# Fitting a nanobody to a DUF721 domain

A binder for this site has to cover nonpolar side chains without stranding the charges around them. The target, a DUF721 domain-containing protein from Candidatus Yanofskybacteria, presents a helical face where a methionine sits among lysines and acidic residues, and beside it a hydrophobic loop whose backbone offers hydrogen bonds. The structures and binding outcomes described here are all predictions, with no affinity measurements behind them.

Target sequence, possibly one domain of the full protein: MFKNTTGFFLRKRKSIEDELSMKLKIDEVFARFVKEEVLKKTDLDYHLSYTINKGIIKIELDNKLIAQEIALKIRILENELRNEGIIFRKLLI

Starting nanobody: QVQLQESGGGLVQAGGSLRLSCAKSGRTSSDYSMGWFRQAPGKEREFVAAISRSGDYTNYADSVKGRFTILRDKGMNTAYLQMNSLEPEDTAVYYCAAMPILSEYLFYVLFWGQGTQVTVSS

Numbering runs sequentially along each chain and follows no antibody scheme. The nanobody's CDR3 loop supplies most of the starting interface: L106 and Y108 lie against target M22, while the backbones of F107 and V109 hydrogen-bond to those of target I87 and G85. In CDR2, R53 forms a salt bridge with target D18. Each step mutates the nanobody and is compared with the baseline, the best design up to that point.

## Step 1: R53H+F107V+Y108G

Binder R53 pairs with target D18 and lies against K14, F107 rests on target I87, and Y108 spans target M22, K25, G85 and I86. Replacing all three is predicted to be damaging, and the starting design remains the baseline. No reliable pose emerges. Losing a salt bridge and two aromatic rings may remove too much interface, but no single mutation can be blamed.

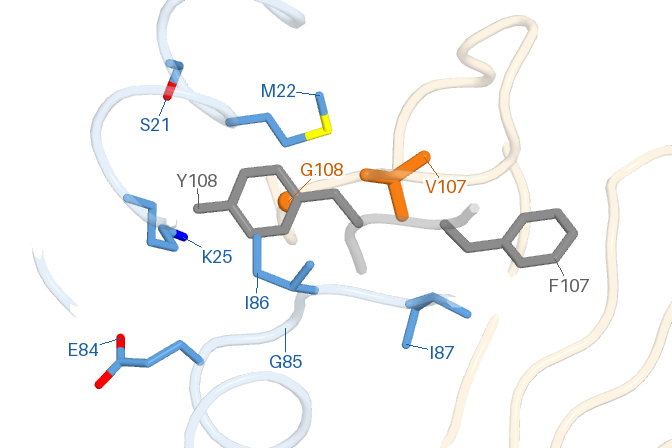
F107V+Y108G near target M22, K25 and I87, with old side chains in gray, new ones in orange and target residues in blue. The close-ups each come from a single predicted structure, whose polar contacts are dashed; the text goes by what most predictions agree on, which may be fewer bonds.

## Step 2: P100L+Y105W+F107Q

In CDR3, P100 touches target D18, Y105 lies against target K54 and R89, and F107 meets target I87. Predicted affinity rises sharply, making this the baseline. The new residues keep the same partners. Binder L102 and V109 gain packing against target M22 and G85, respectively, while some contacts disappear, including the salt bridge from framework E44 to target R82. Tryptophan may cover the long basic side chains better, and removing proline may let the loop settle, but the contributions cannot be separated.

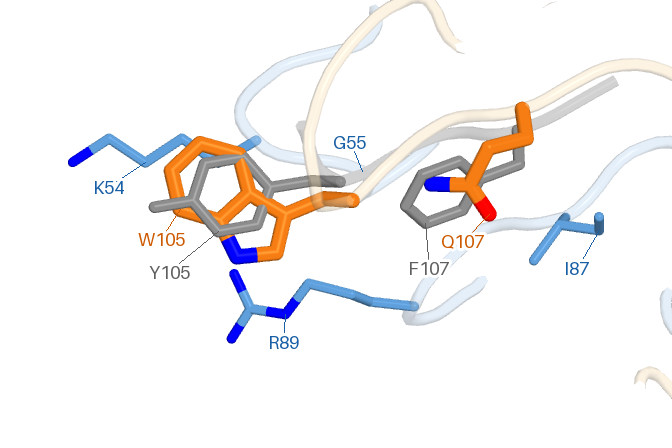
Y105W+F107Q beside target K54, G55, I87 and R89.

## Step 3: D31S

D31, in CDR1, makes no lasting contact with the target. Serine here is predicted to be severely damaging and is not kept. The variant cannot be placed on the target with confidence, and the contacts do not explain the loss.

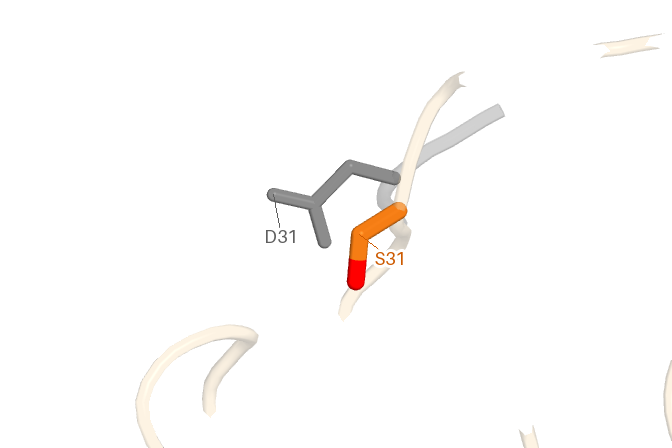
D31S, with no target residue near enough to be drawn.

## Step 4: S54D

Binder S54 sits next to R53 in CDR2 and has no steady partner on the target. The mutation is predicted to be advantageous and joins the baseline. Aspartate finds no steady partner either, although binder L102 now reaches target D18. Longer-range attraction to the target's basic residues is one possible reason for the gain.

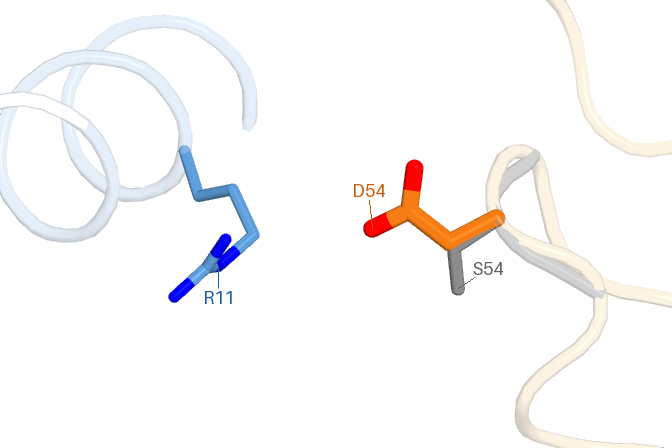
S54D near target R11, with the old binder laid onto the new pose.

## Step 5: L106V+Q107V

Binder L106 contacts target M22 and I52, while Q107 lies against target I87 and shares a backbone hydrogen bond with it. With the two valines, predicted affinity rises, and both are carried forward. In a shifted pose, V106 retains only target M22, V107 adds target F2, and binder W105 reaches target G55. Beta-branched residues favor an extended backbone, which may suit this pairing with the target loop.

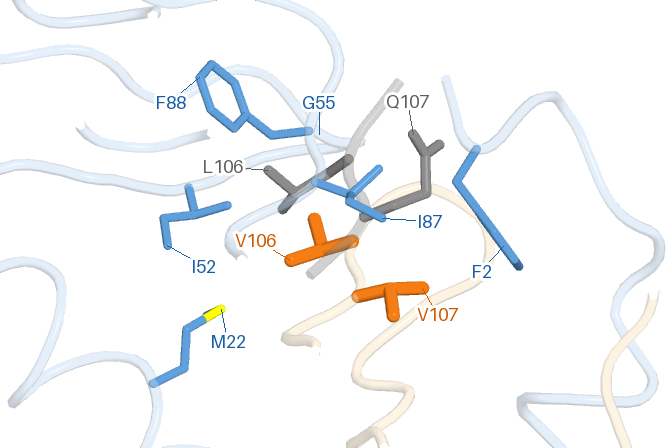
L106V+Q107V among target F2, M22, I52 and I87.

## Step 6: V107Q

Binder V107, which touches target F2 and I87, returns to glutamine. Predicted affinity falls steeply, so valine stays. No dependable pose is found. The result suggests that, with V106 and Y108 on either side, position 107 does better with a nonpolar side chain than with an amide.

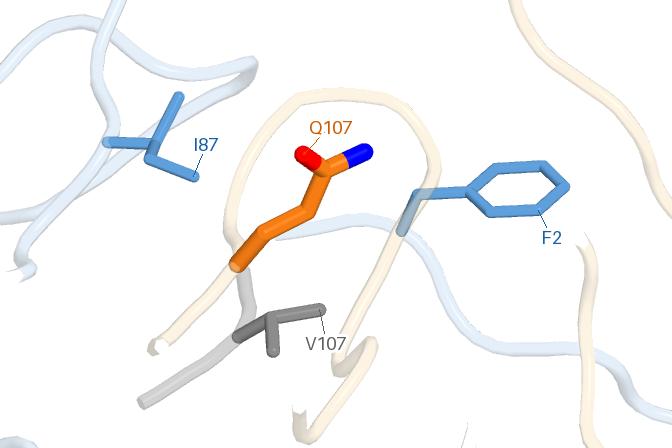
V107Q beside target F2 and I87.

## Step 7: V107Q+Y108L

The same mutation at V107, next to target F2 and I87, is now paired with one at Y108, which covers target S21, M22, K25, G85 and I86. The pair is predicted to be tolerated, with essentially no change, and the baseline stands. The pose moves: Q107 keeps its packing and backbone bond with target I87, L108 touches target M22, G85 and I86, and binder V106 leaves target M22. Leucine apparently offsets the cost of glutamine, perhaps by permitting this different fit.

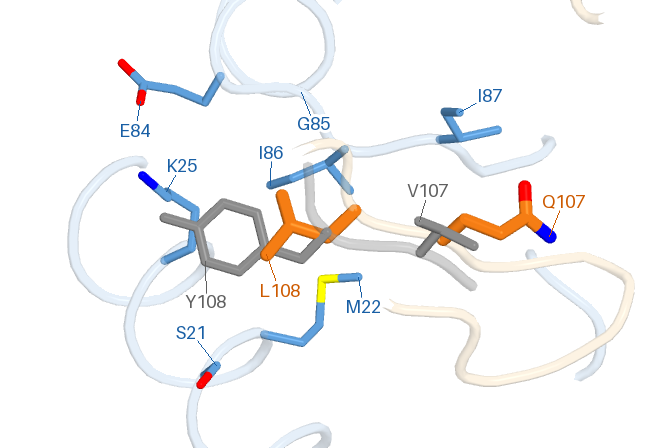
V107Q+Y108L facing target S21, M22, K25, G85, I86 and I87.

## Step 8: V107I+Y108S+V109H

Binder V107 and V109 make the backbone hydrogen bonds to target I87 and G85, and between them Y108 bridges the target's helix and loop. This combination is predicted to be strongly damaging and is dropped. Its pose is uncertain. Serine probably cannot fill the space that tyrosine leaves, though either neighboring mutation could also contribute.

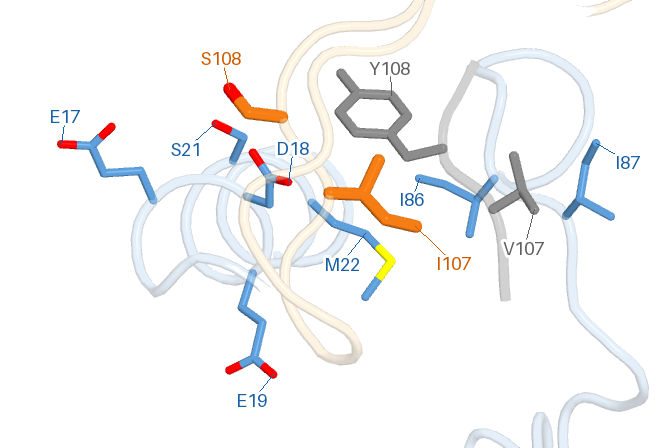
V107I+Y108S near target S21, M22, I86 and I87, with the variant laid onto the earlier design's pose.

## Step 9: D31S+Y108L

Binder D31 has no steady target partner, whereas Y108 has a broad footprint around target M22. A large fall in predicted affinity follows, and neither mutation is kept. The pose shifts, with L108 holding all of tyrosine's partners except target S21, and S31 still unengaged. Such modest changes explain little, but step 3 makes D31S a likely contributor.

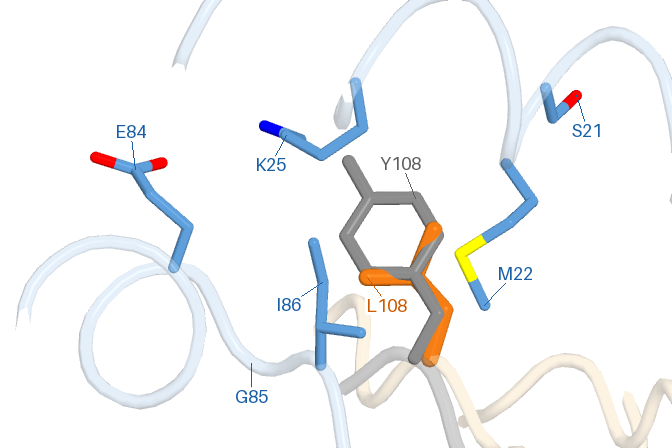
Y108L against target S21, M22, K25, G85 and I86.

## Step 10: Y108L

Binder Y108, lying across target S21, M22, K25, G85 and I86, now changes alone. Predicted affinity falls, and tyrosine remains. Leucine loses target S21 and K25, suggesting that the longer aromatic side chain covers the helix better. Thus Y108L and V107Q are each predicted to be damaging alone yet tolerated together: the effects of neighboring mutations need not add.

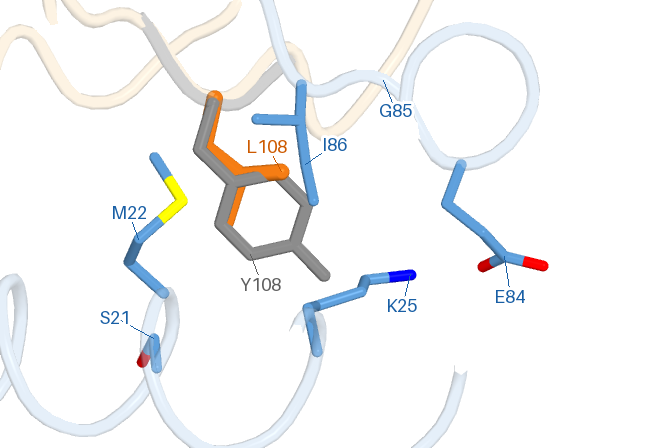
Y108L with target S21, M22, K25, E84, G85 and I86.

## Step 11: V106F

Binder V106 touches only target M22. Phenylalanine is predicted to be highly damaging, leaving the baseline unchanged. The ring adds target I52, I86 and F88, but the pose shifts. Binder R53 loses its salt bridge, L102 leaves target D18, and W105 leaves target G55. The extra bulk seems to gain local packing at the expense of the wider interface.

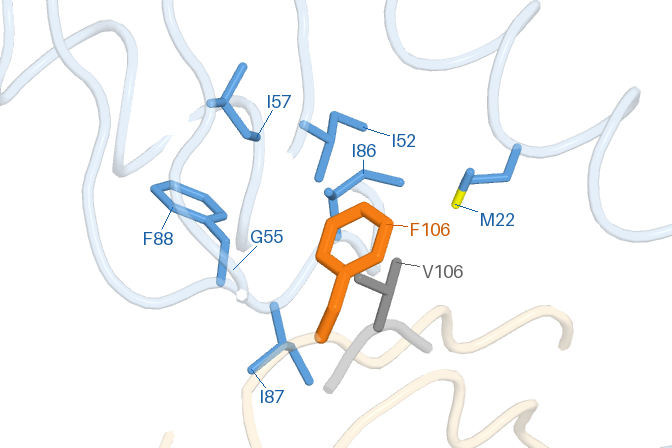
V106F among target M22, I52, I86 and F88.

## Step 12: T28P+V107M

T28 in CDR1 has no steady target contact, and V107 in CDR3 meets target F2 and I87. Together the mutations are predicted to be advantageous, and both enter the baseline. The pose adjusts, with M107 giving up target F2 but keeping its packing and backbone bond with I87. Binder P28 remains unengaged. Flexible methionine may fit the target loop better, or proline may stiffen CDR1; this step cannot distinguish the two.

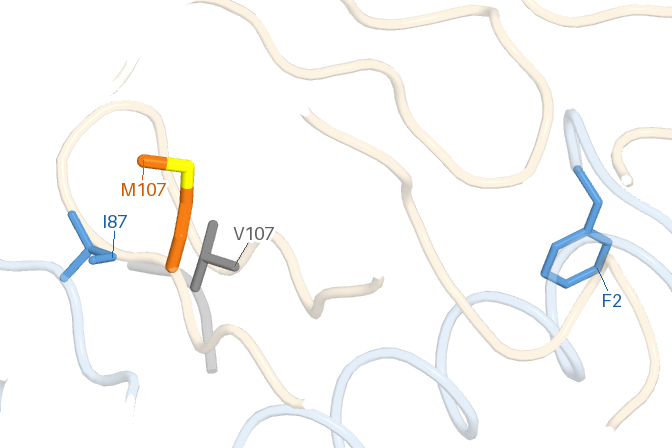
V107M beside target F2 and I87.

## Step 13: L100P+V106L+Y108L

Binder L100 rests on target D18, V106 on target M22, and Y108 on both helix and loop. Predicted affinity falls sharply, so the set is rejected. P100 keeps its partner and L106 adds target F88, but L108 retains only target M22 and K25. Binder L102 also loses target D18 and M22, which suggests that the combination unsettles CDR3 beyond the mutated positions.

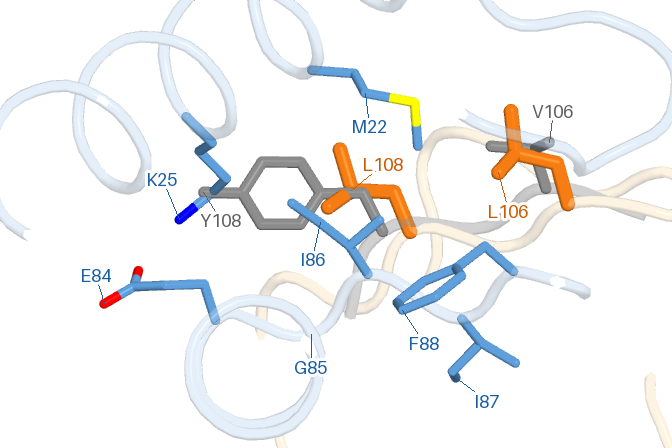
V106L+Y108L near target M22, K25, G85, I86 and F88.

## Step 14: R53W+L100V

Both binder residues meet target D18, R53 through a salt bridge and L100 through packing; R53 also lies against target K14. The pair is predicted to be severely damaging and is not adopted. In a shifted pose, V100 still touches target D18, while W53 trades arginine's contacts for a hydrogen bond to the backbone of target G7. The lost charge pair is a plausible cause, although valine may share the cost.

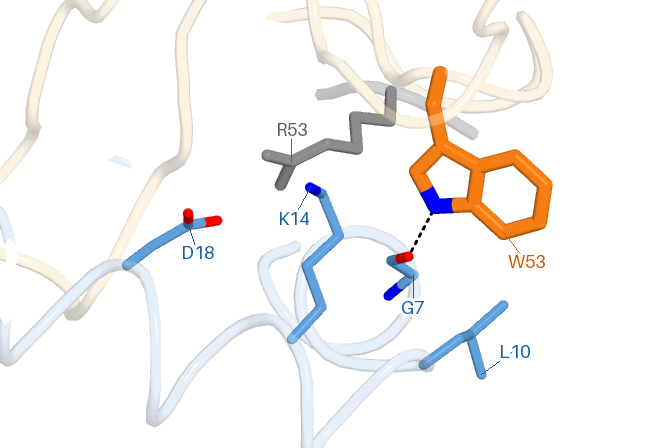
R53W near target G7, L10, K14 and D18.

## Step 15: S30Q+L102F+V106S

S30 in CDR1 has no steady partner. In CDR3, L102 lies along target D18, E19 and M22, and V106 also meets M22. Predicted affinity falls, and the baseline holds. Q30 stays unengaged and F102 keeps leucine's partners, but S106 only grazes the target, and binder W105 loses target G55. A small polar residue at 106 probably covers this nonpolar patch poorly, though its effect is not isolated.

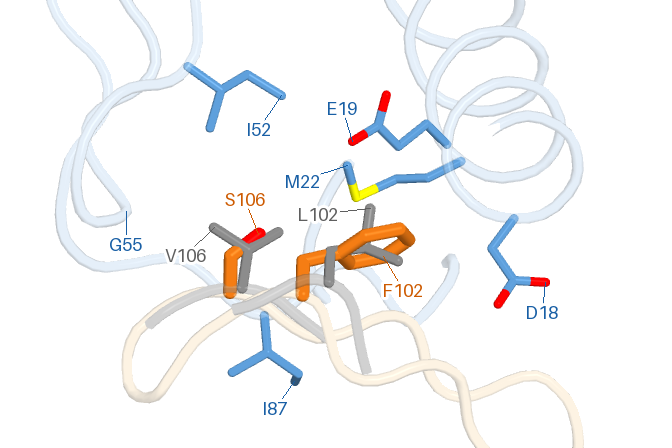
L102F+V106S facing target D18, E19, M22, I52 and I87.

## Step 16: L102I

Binder L102, against target D18, E19 and M22, is exchanged for its isomer. Predicted affinity rises, and I102 joins the baseline. It touches the same residues, while binder V109 gains contact with target I87. Moving the branch point nearer the backbone may improve the fit to the helix and subtly reposition CDR3.

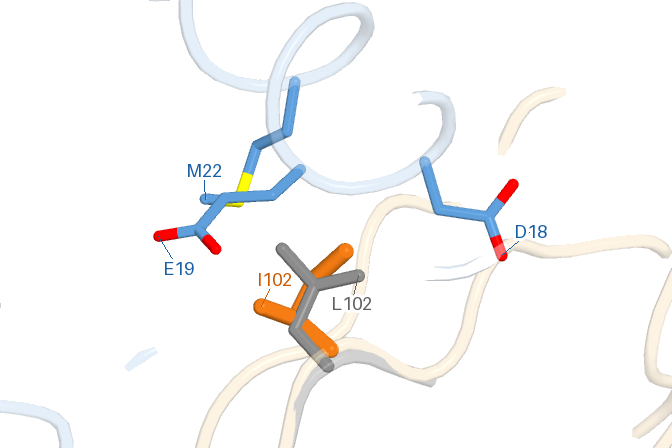
L102I against target D18, E19 and M22.

## Step 17: R53L

Binder R53 pairs with target D18 but also sits near the like charge of target K14. Neutral leucine is predicted to be damaging, so arginine stays. L53 makes only glancing contact with target K14 and cannot form the salt bridge. Arginine's attraction and packing appear to outweigh the repulsion.

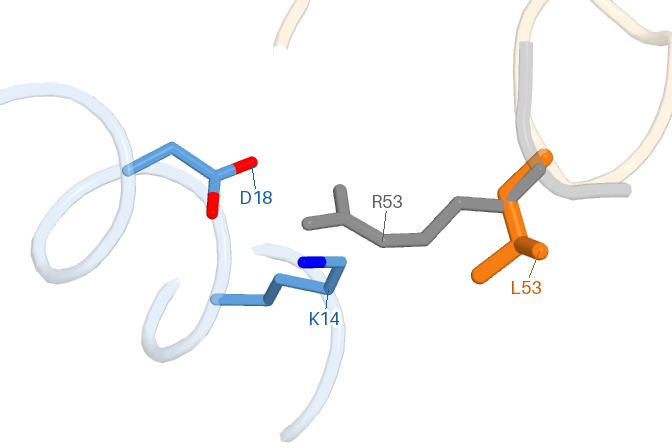
R53L beside target K14 and D18.

## Step 18: R53A

The same arginine, in contact with target K14 and D18, is shortened to alanine. Predicted affinity falls here too, and the mutation is discarded. A53 has no lasting target contact, supporting the inference that this position benefits from reach and positive charge.

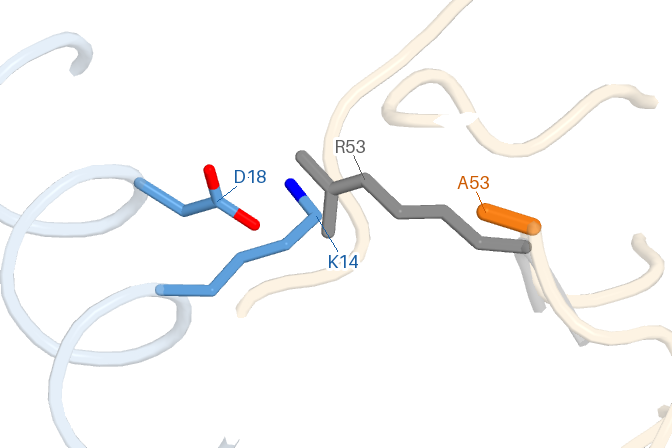
R53A beside target K14 and D18.

## Step 19: V106L

Binder V106, resting on target M22, grows by one carbon. Leucine is predicted to be tolerated, with no clear gain or loss, so valine is retained. L106 adds target I52 and F88, while binder W105 loses target G55. These changes may roughly cancel.

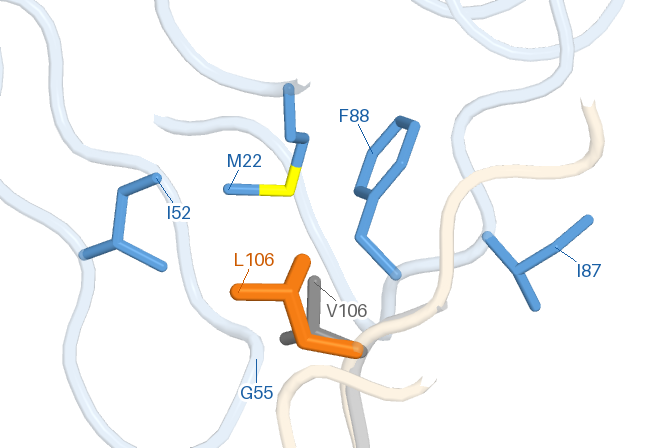
V106L among target M22, I52, G55 and F88.

## The resulting design

The best design is the one from step 16, carrying T28P+S54D+P100L+L102I+Y105W+L106V+F107M. Its predicted affinity is far above that of the start, and its interface is modelled with confidence.

Final sequence: QVQLQESGGGLVQAGGSLRLSCAKSGRPSSDYSMGWFRQAPGKEREFVAAISRDGDYTNYADSVKGRFTILRDKGMNTAYLQMNSLEPEDTAVYYCAAMLIISEWVMYVLFWGQGTQVTVSS

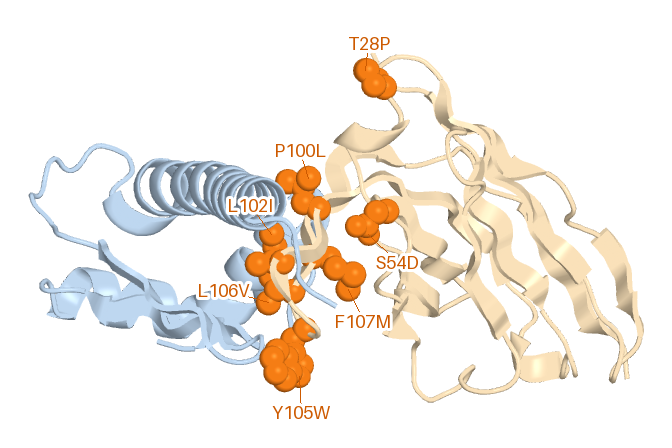
The final complex, with the target in pale blue, the binder in pale orange and side chains that differ from the start as orange spheres.

## What this target wants from a binder

The predictions favor a largely nonpolar CDR3 that covers target M22 and bonds to the backbone of target I87 and G85 through binder positions 107 and 109. Framework F37 adds packing against target I87. Along the target helix, they favor isoleucine over leucine at binder position 102, tyrosine at 108, and arginine at 53 to pair with target D18.

Binder position 106 suits a medium aliphatic side chain, either valine or leucine. Position 107 does well with valine or methionine, whereas glutamine depends on its neighbors. Binder L100, W105 and P28 belong to favorable combinations, but their individual value is unresolved. Aspartate is favored over serine at binder positions 31 and 54, despite making no steady contact.

The predictions argue against removing the charge at binder position 53, shrinking Y108 on its own, or placing phenylalanine at 106. Added packing at one position is expected to help only if the rest of the interface stays in place.